# Antibody mutations against an Actinomadura ATP-binding protein

The target was an ATP-binding protein from Actinomadura: MVEMLPLVAEVGSVAVGRRWLRDVLEPEFGEGHPKVDDTLQALSEVLTNAVLYGTGRHVRVTCTVDGDGAEVAVHNDGRAGGMRPQRQNAAPDAEGGRGLDLVAAFSDQWGIKLIPPDEVKVWFRVRFA

The starting Fv, numbered sequentially along each chain: VH: EVQLVQSGPELKKPGASVKVSCKASGYTSTRTFINWVRQAPGQGLEWMGWIFIGKGKTTYADDFKGRFVFSLDTSVSTAYLQISSLKAEDTAVYYCERREKNSNWGQGTLVTVSS VL: DIQVTQSPSSLSASVGDRVTITCITSTDFVILSNWYQQKPGKVPKLLISGFYILQPGVPSRFSGSGSGTDFTLTISSLQPEDVATYYCLQVFNSSYTFGQGTKVEIK

The predicted pose of the binder on its target:
Amino acid sequence: MVEMLPLVAEVGSVAVGRRWLRDVLEPEFGEGHPKVDDTLQALSEVLTNAVLYGTGRHVRVTCTVDGDGAEVAVHNDGRAGGMRPQRQNAAPDAEGGRGLDLVAAFSDQWGIKLIPPDEVKVWFRVRFA
Amino acid sequence: EVQLVQSGPELKKPGASVKVSCKASGYTSTRTFINWVRQAPGQGLEWMGWIFIGKGKTTYADDFKGRFVFSLDTSVSTAYLQISSLKAEDTAVYYCERREKNSNWGQGTLVTVSS
Amino acid sequence: DIQVTQSPSSLSASVGDRVTITCITSTDFVILSNWYQQKPGKVPKLLISGFYILQPGVPSRFSGSGSGTDFTLTISSLQPEDVATYYCLQVFNSSYTFGQGTKVEIK
């Protein structure tokens, strides 16, 4: 099962993404499940990074649910000079790359994938079983 | 401002255990990582792993899975590194590093293992 | 864990010289690249996080760059206080790996 949400790349979209992801995960894994909250925390970090430091006007959030967990990804049209979570002059130095470190704290696995020609995907997985 | 104060130097025999403490003074967020880093005499830095304060989740580098255990006592704002079955090659300075907004390092704890 | 090769292992340069230190990784994806400075007898200090972000109080002569598997620390004009050992830290999927270090000295 794959669900997708397109978003405008703006700060208000982070809350929209979290609400959407909860509505996707809770029917599958149970209302109030603590791993749902972990998944929302990881999404908040990935999506905030894409909104604040990405270059596209739009982002897409995908959620793939399988029998024992979910993969969540954020897709944007940023250019990675290699790997590109942190390119902006905005006060990223206060939180400088740490948001992606926090993804590791709230997920079981995560990574970055470059999808030609210009798409950057940041993904993470959470096991519910 | 956060300062990290580590326990003092330890002299141990092979086969013993040691517990190094790393106490944070000042405010510590639950969104904080404590990294453990080893530096053998005259050698480079080795990342050992981290513990995430908010969840107590741990991750260990491959060479540090087994005898090395990270833990927390949040009531006293202290992280611990325990090393069991000490070997001579465990002789090193052990650092804790707090990664939150900034990077703050403890002063290091020398652990010497010799017969 | 990923493998990281840092080069050179040591270098000697004059004050004012441009100095370049390189880290090469074994993986397709490195999600962060940090640079640390350790002066003799001191604890390490973070200079650059997230590929190129200078930490507060770090002189602007330090810069980071790179992509893919190759990452570089540059000191545009070496100063006497820059004598230290420099380490890259490469981050891939919760796994962290230091380079072997580069000892920088003044001629």

Every structure and binding effect you will meet here was inferred by computation, not observed.

## The heavy-chain and light-chain loops

We began with VH F33V, for which the model returned severely impaired binding. In CDR-H1, VH Phe33 had rested against the target's Asp101, Leu102 and Ala105. With valine, the complex could not be placed reliably. The short side chain probably could not cover that stretch of helix, and we kept the starting design as the baseline.

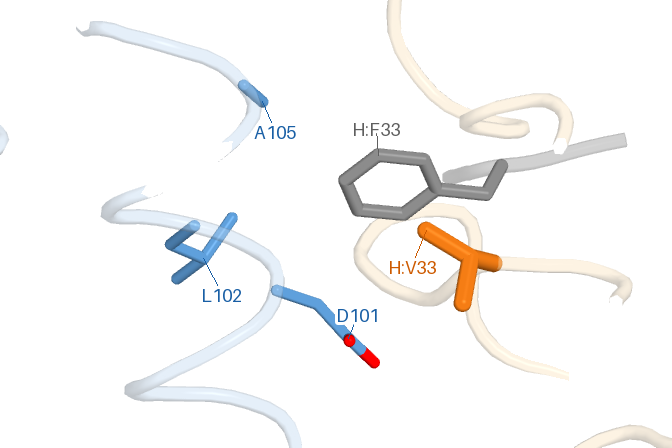
VH F33V beside target Asp101, Leu102 and Ala105, with the old side chain gray, the new one orange and target residues blue, as in all close-ups. Each close-up shows one of several predicted models, with close polar atoms joined by dashes; some don't hold up in repeat predictions, and the text doesn't count them.

Introduced into the baseline, VL F51E produced a predicted loss in binding. VL Phe51, in CDR-L2, had only grazed target Met83 and Pro85, yet the glutamate variant had no dependable pose. A charge may be unwelcome beside those nonpolar residues, though such faint contacts explain little. Phenylalanine stayed.

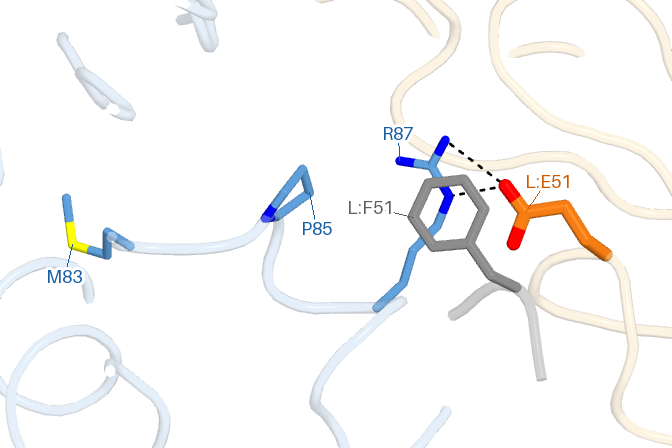
VL F51E with target Met83, Pro85 and Arg87.

With VL L54M/S94H, the prediction was that the binder may well hold the target more tightly. In CDR-L3, VL Ser94 had just brushed target Ala104 and Trp110. Histidine hydrogen-bonded to the target backbone at Ala104 and Ser107 and lay against Ala104, Asp108 and Gln109. In CDR-L2, VL Met54 lightly touched target Gln88, where leucine had made no lasting contact.

The histidine looked the likelier contributor, but the mutations came together and the pose moved, rearranging other light-chain contacts. Both entered the baseline.

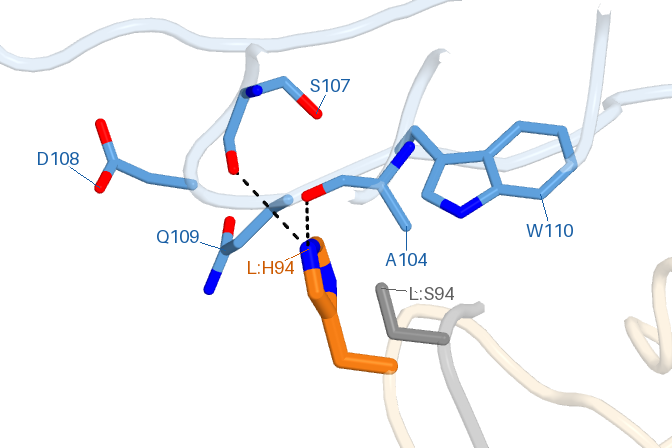
VL S94H among target Ala104, Ser107, Asp108, Gln109 and Trp110.

For VH F52V/VL L32Y, the computed call was worse. VH Phe52, in CDR-H2, had covered target Leu102, Ala105 and Phe106, whereas valine reached only Ala105. In CDR-L1, VL Tyr32 kept leucine's contact with target Trp110, added Leu100 and hydrogen-bonded to the Asp101 backbone. Meanwhile VH Phe33, Lys55 and Lys57 lost contacts. Poorer hydrophobic coverage may have outweighed the tyrosine's additions, but we could not separate the two, and kept neither.

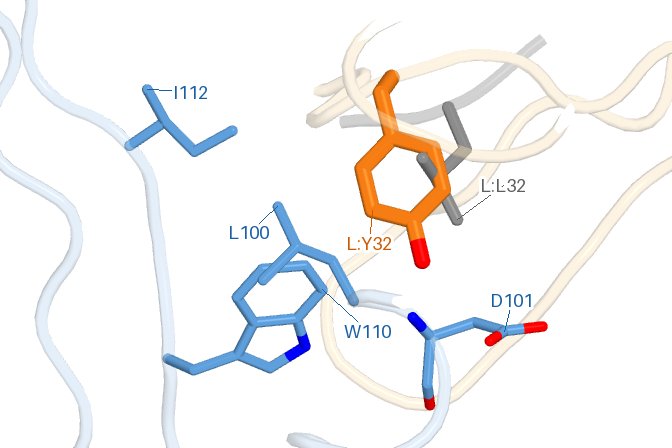
VL L32Y with target Leu100, Asp101, Trp110 and Ile112.

## CDR-H1 and the helix around target Leu102

In the modelled complex, VH F33M was an affinity-reducing mutation. Methionine still met target Asp101 but lost phenylalanine's contacts with Leu102 and Ala105. Recall that valine had fared much worse here. Hydrophobicity alone was apparently insufficient, and the broad aromatic ring, which we retained, seemed the better fit.

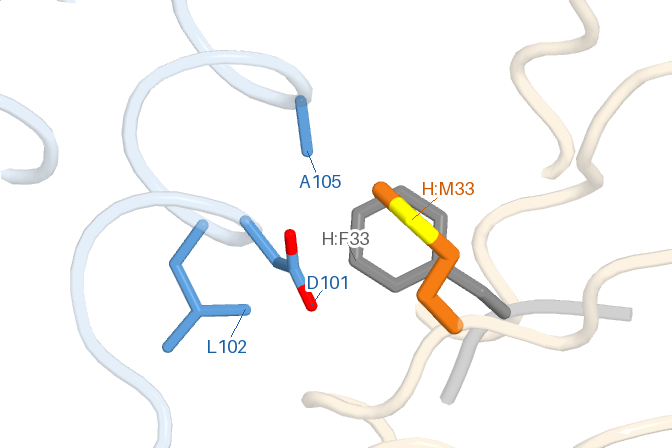
VH F33M against target Asp101, Leu102 and Ala105.

## CDR-L2 and CDR-L3

In silico, the affinity of VL I53S/H94R declined steeply from the baseline. VL Ile53, in CDR-L2, had only skimmed target Gln86, Gly96 and Arg98, while VL His94 had been hydrogen-bonded and closely packed. The candidate gave no trustworthy pose and was dropped. We might suspect that long, flexible arginine fitted poorly in the ring's place, but this pair alone could not tell us.

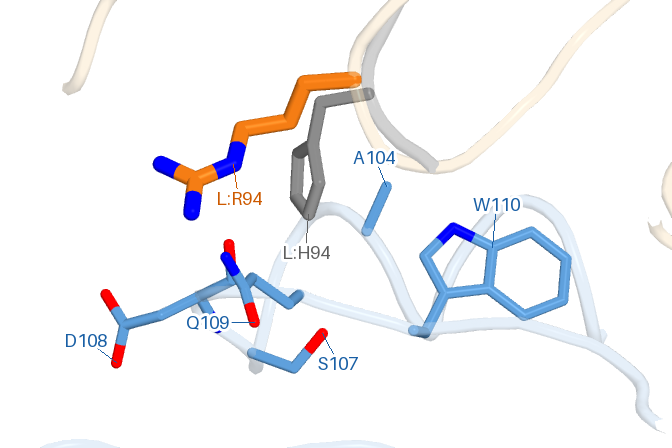
VL H94R, with the variant laid onto the earlier pose, near target Ala104, Ser107, Asp108, Gln109 and Trp110.

The model's output for VL H94N was impaired binding. Asparagine merely brushed target Ala104, Asp108 and Trp110, without histidine's backbone hydrogen bonds. Asparagine can form such bonds, as can serine, so the ring's reach and shape probably mattered along with its polarity. Histidine remained.

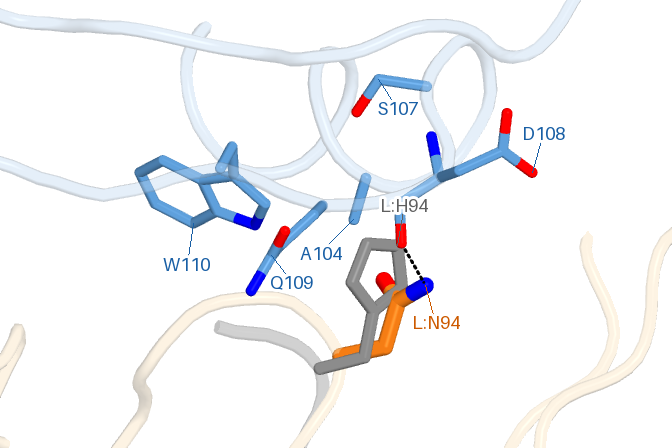
VL H94N with target Ala104, Ser107, Asp108, Gln109 and Trp110.

Introduced alone, VL I53S produced essentially no change in predicted binding. The pose shifted, and isoleucine's faint contacts gave way to a serine with no steady partner. Now think back to VL I53S/H94R: this result pointed to the arginine as the main cause of that decline. We left the baseline as it was.

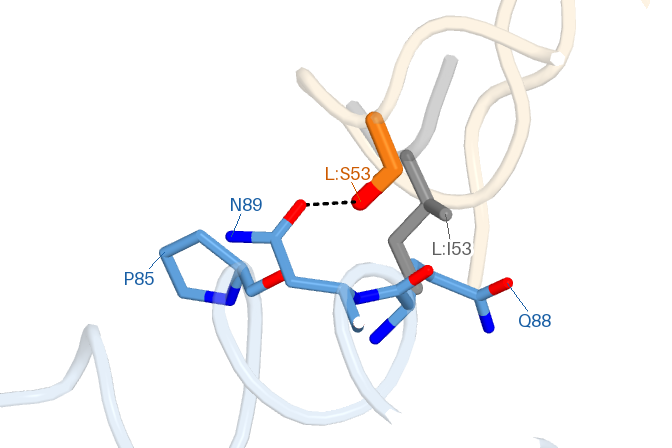
VL I53S, with the old binder laid onto the new pose, near target Pro85, Gln88 and Asn89.

## The light chain around target Asp101

With VL Y96K, the binder could be expected to bind more strongly. VL Tyr96, in CDR-L3, had hydrogen-bonded to target Asp101 in the starting design but had no steady contact in the baseline. Lysine formed a salt bridge with that aspartate, so an idle side chain had become a complementary charge. That plausibly explained the gain, although the pose also shifted and brought VH Arg31 near the like charge of target Arg98. This candidate became the baseline.

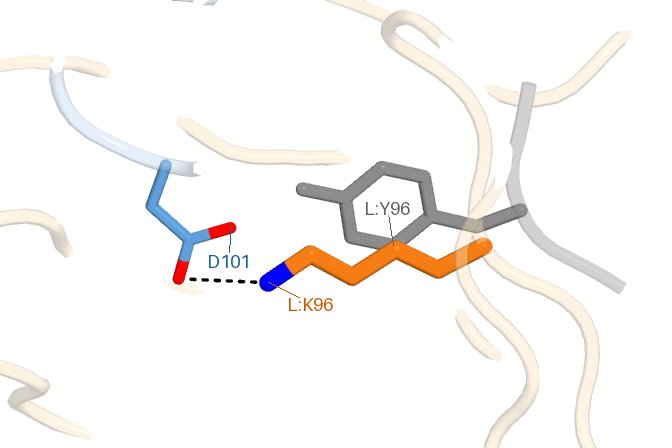
VL Y96K beside target Asp101.

For VL G50Y, the computed call was better. VL Gly50, in CDR-L2, had offered the target no stable contact. Tyrosine packed against target Leu100 and Asp101 and hydrogen-bonded to the aspartate, apparently filling empty space while supplying a polar partner. Elsewhere, VH Arg31 gained a salt bridge to target Glu95, and VL Leu32 reached target Ile112. We carried the tyrosine forward.

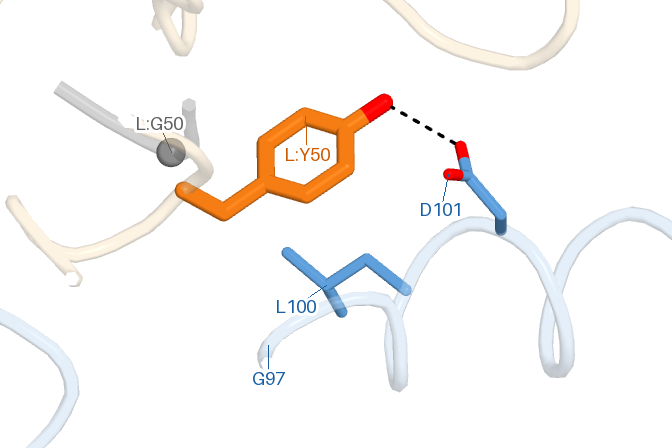
VL G50Y with target Gly97, Leu100 and Asp101.

## CDR-L2, CDR-H3 and the long target loop

In the modelled complex, VL Y52F was roughly affinity-neutral. VL Tyr52, in CDR-L2, had held target Ala90 through a hydrogen bond between the two backbones, which needs no hydroxyl. Phenylalanine preserved it, bonded similarly to target Asn89 and packed against target Tyr53 and Ala90. Those additions brought no clear benefit, and the baseline stood.

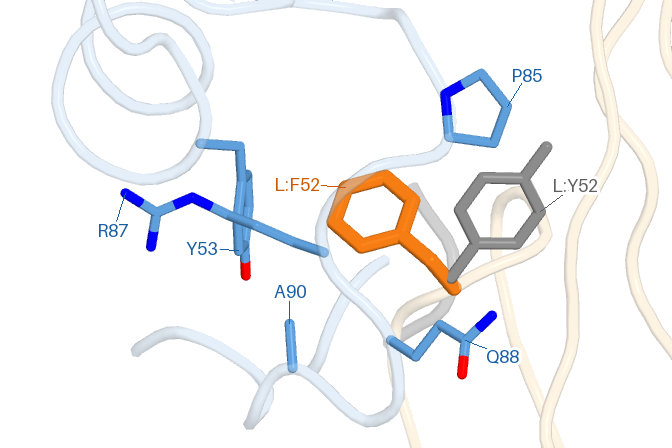
VL Y52F among target Tyr53, Pro85, Arg87, Gln88 and Ala90.

In silico, the affinity of VH R99Q/K101W fell far below the baseline. In CDR-H3, VH Arg99 had hydrogen-bonded to the target's Gly96 backbone and leaned on Arg98, while VH Lys101 had rested on target Ala94. Glutamine bonded to target Asp101 instead, and tryptophan lay against target Pro92 and Arg98.

But notice what happened nearby: the pose moved, and VH Arg31 and Glu100 both lost backbone hydrogen bonds with target Arg98. The new contacts seemed to cost the existing hold on this loop. We could not blame either mutation individually, and discarded both.

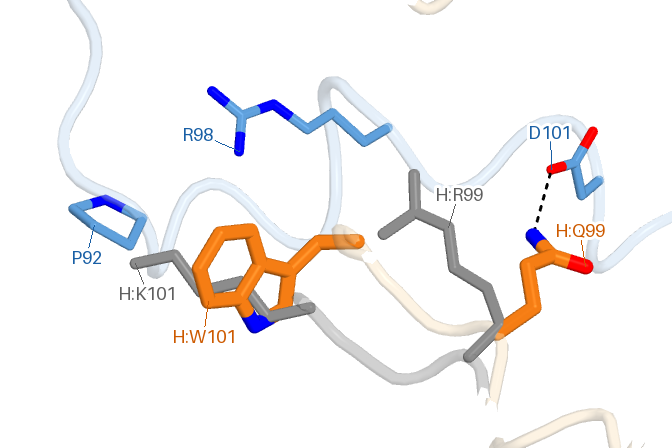
VH R99Q/K101W, with the old binder laid onto the new pose, near target Pro92, Arg98 and Asp101.

The model's output for VL Y50F was weakened binding. Phenylalanine packed on target Gly97 and Leu100 but lost tyrosine's contact with Asp101, including the hydrogen bond. The pose shifted, and VL Phe51 came away from target Leu100. Since only a hydroxyl had been removed, tyrosine's advantage over glycine probably involved more than bulk. We kept it.

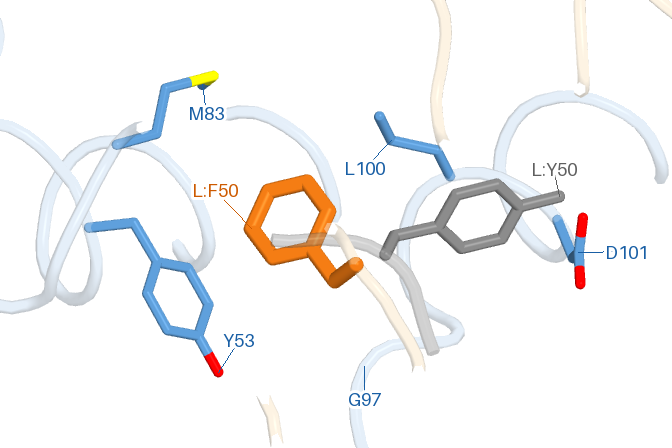
VL Y50F with target Tyr53, Met83, Gly97, Leu100 and Asp101.

Introduced into the baseline, VL Q55Y produced a loss in predicted binding. VL Gln55, in CDR-L2, had hydrogen-bonded to the backbone of target Gly96. Tyrosine instead used its own backbone to bond with target Arg87, in a shifted pose. VH Arg99 gained a salt bridge to target Asp101 but also let go of Gly96, and VH Arg31 lost target Glu95. The bulky ring may have unsettled the fit along the loop, and glutamine stayed.

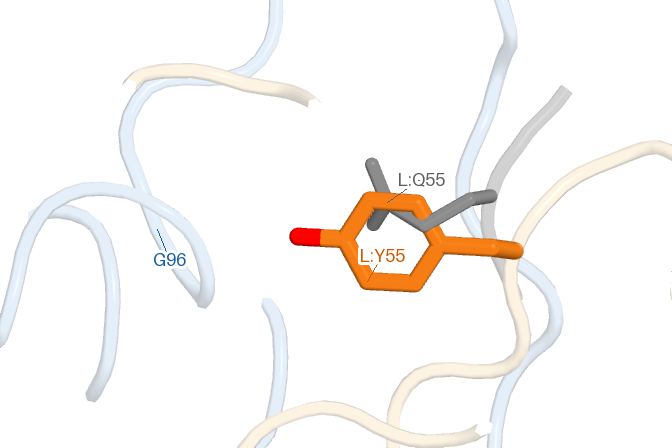
VL Q55Y near target Gly96.

## CDR-H1 and the target's acidic residues

With VH R31V, the binder was expected to bind far more weakly. VH Arg31 had formed salt bridges with target Glu45 and Glu95, hydrogen bonds with Gln41 and Arg98, and a packing contact with Leu102. Valine kept only the last. The pose moved, and VH Arg99 and VL Tyr50 lost contacts too. Arginine's polar network was apparently worth much more than any repulsion from target Arg98, so we retained it.

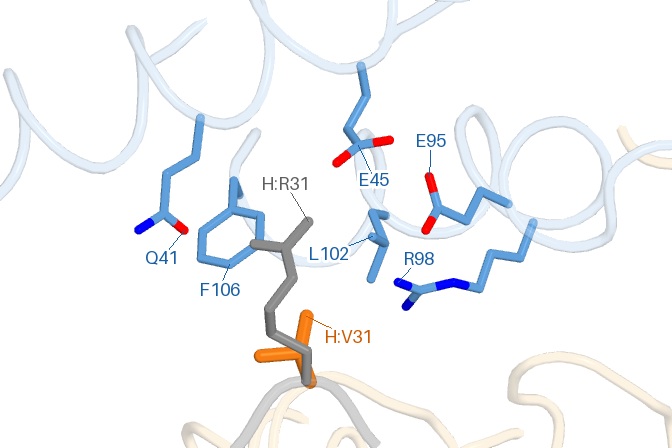
VH R31V among target Gln41, Glu45, Glu95, Arg98, Leu102 and Phe106.

## What this target asks of a binder

The best design carried VL G50Y/L54M/S94H/Y96K with the heavy chain unchanged. It was predicted to bind far better than the start, with a confidently modelled interface.

Its sequence: VH: EVQLVQSGPELKKPGASVKVSCKASGYTSTRTFINWVRQAPGQGLEWMGWIFIGKGKTTYADDFKGRFVFSLDTSVSTAYLQISSLKAEDTAVYYCERREKNSNWGQGTLVTVSS VL: DIQVTQSPSSLSASVGDRVTITCITSTDFVILSNWYQQKPGKVPKLLISYFYIMQPGVPSRFSGSGSGTDFTLTISSLQPEDVATYYCLQVFNHSKTFGQGTKVEIK

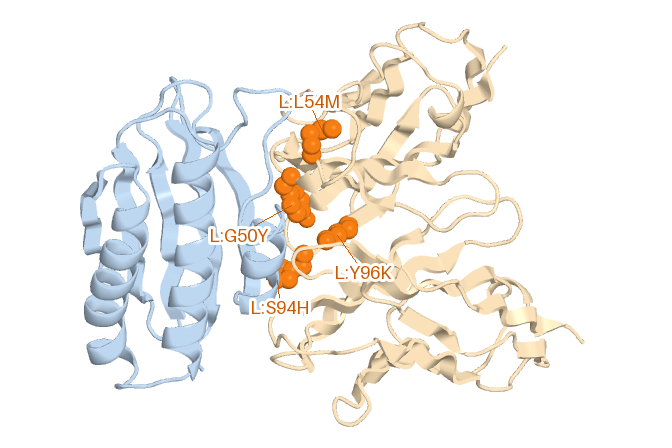
The whole final complex, with the target pale blue, the binder pale orange and side chains that differ from the start as orange spheres.

So what should you take away? On the heavy chain, the predictions favored a long, positive arginine at VH 31, facing target Glu45 and Glu95, and a phenylalanine ring at VH 33, over target Leu102 and Ala105. They also supported keeping VH Phe52 and Arg99, though each was changed only as part of a pair.

On the light chain, they favored meeting target Asp101 with both a positive charge, VL Lys96, and an aromatic hydrogen-bond donor, VL Tyr50. Histidine suited the target backbone beside VL 94, phenylalanine was preferred to glutamate at VL 51, and glutamine to tyrosine at VL 55. VL 52 and 53 tolerated the substitutions we tried.

The predictions argued against shrinking the anchoring side chains, removing the hydroxyl at VL 50, or buying new contacts at the expense of the hold on the target loop from Glu95 to Arg98.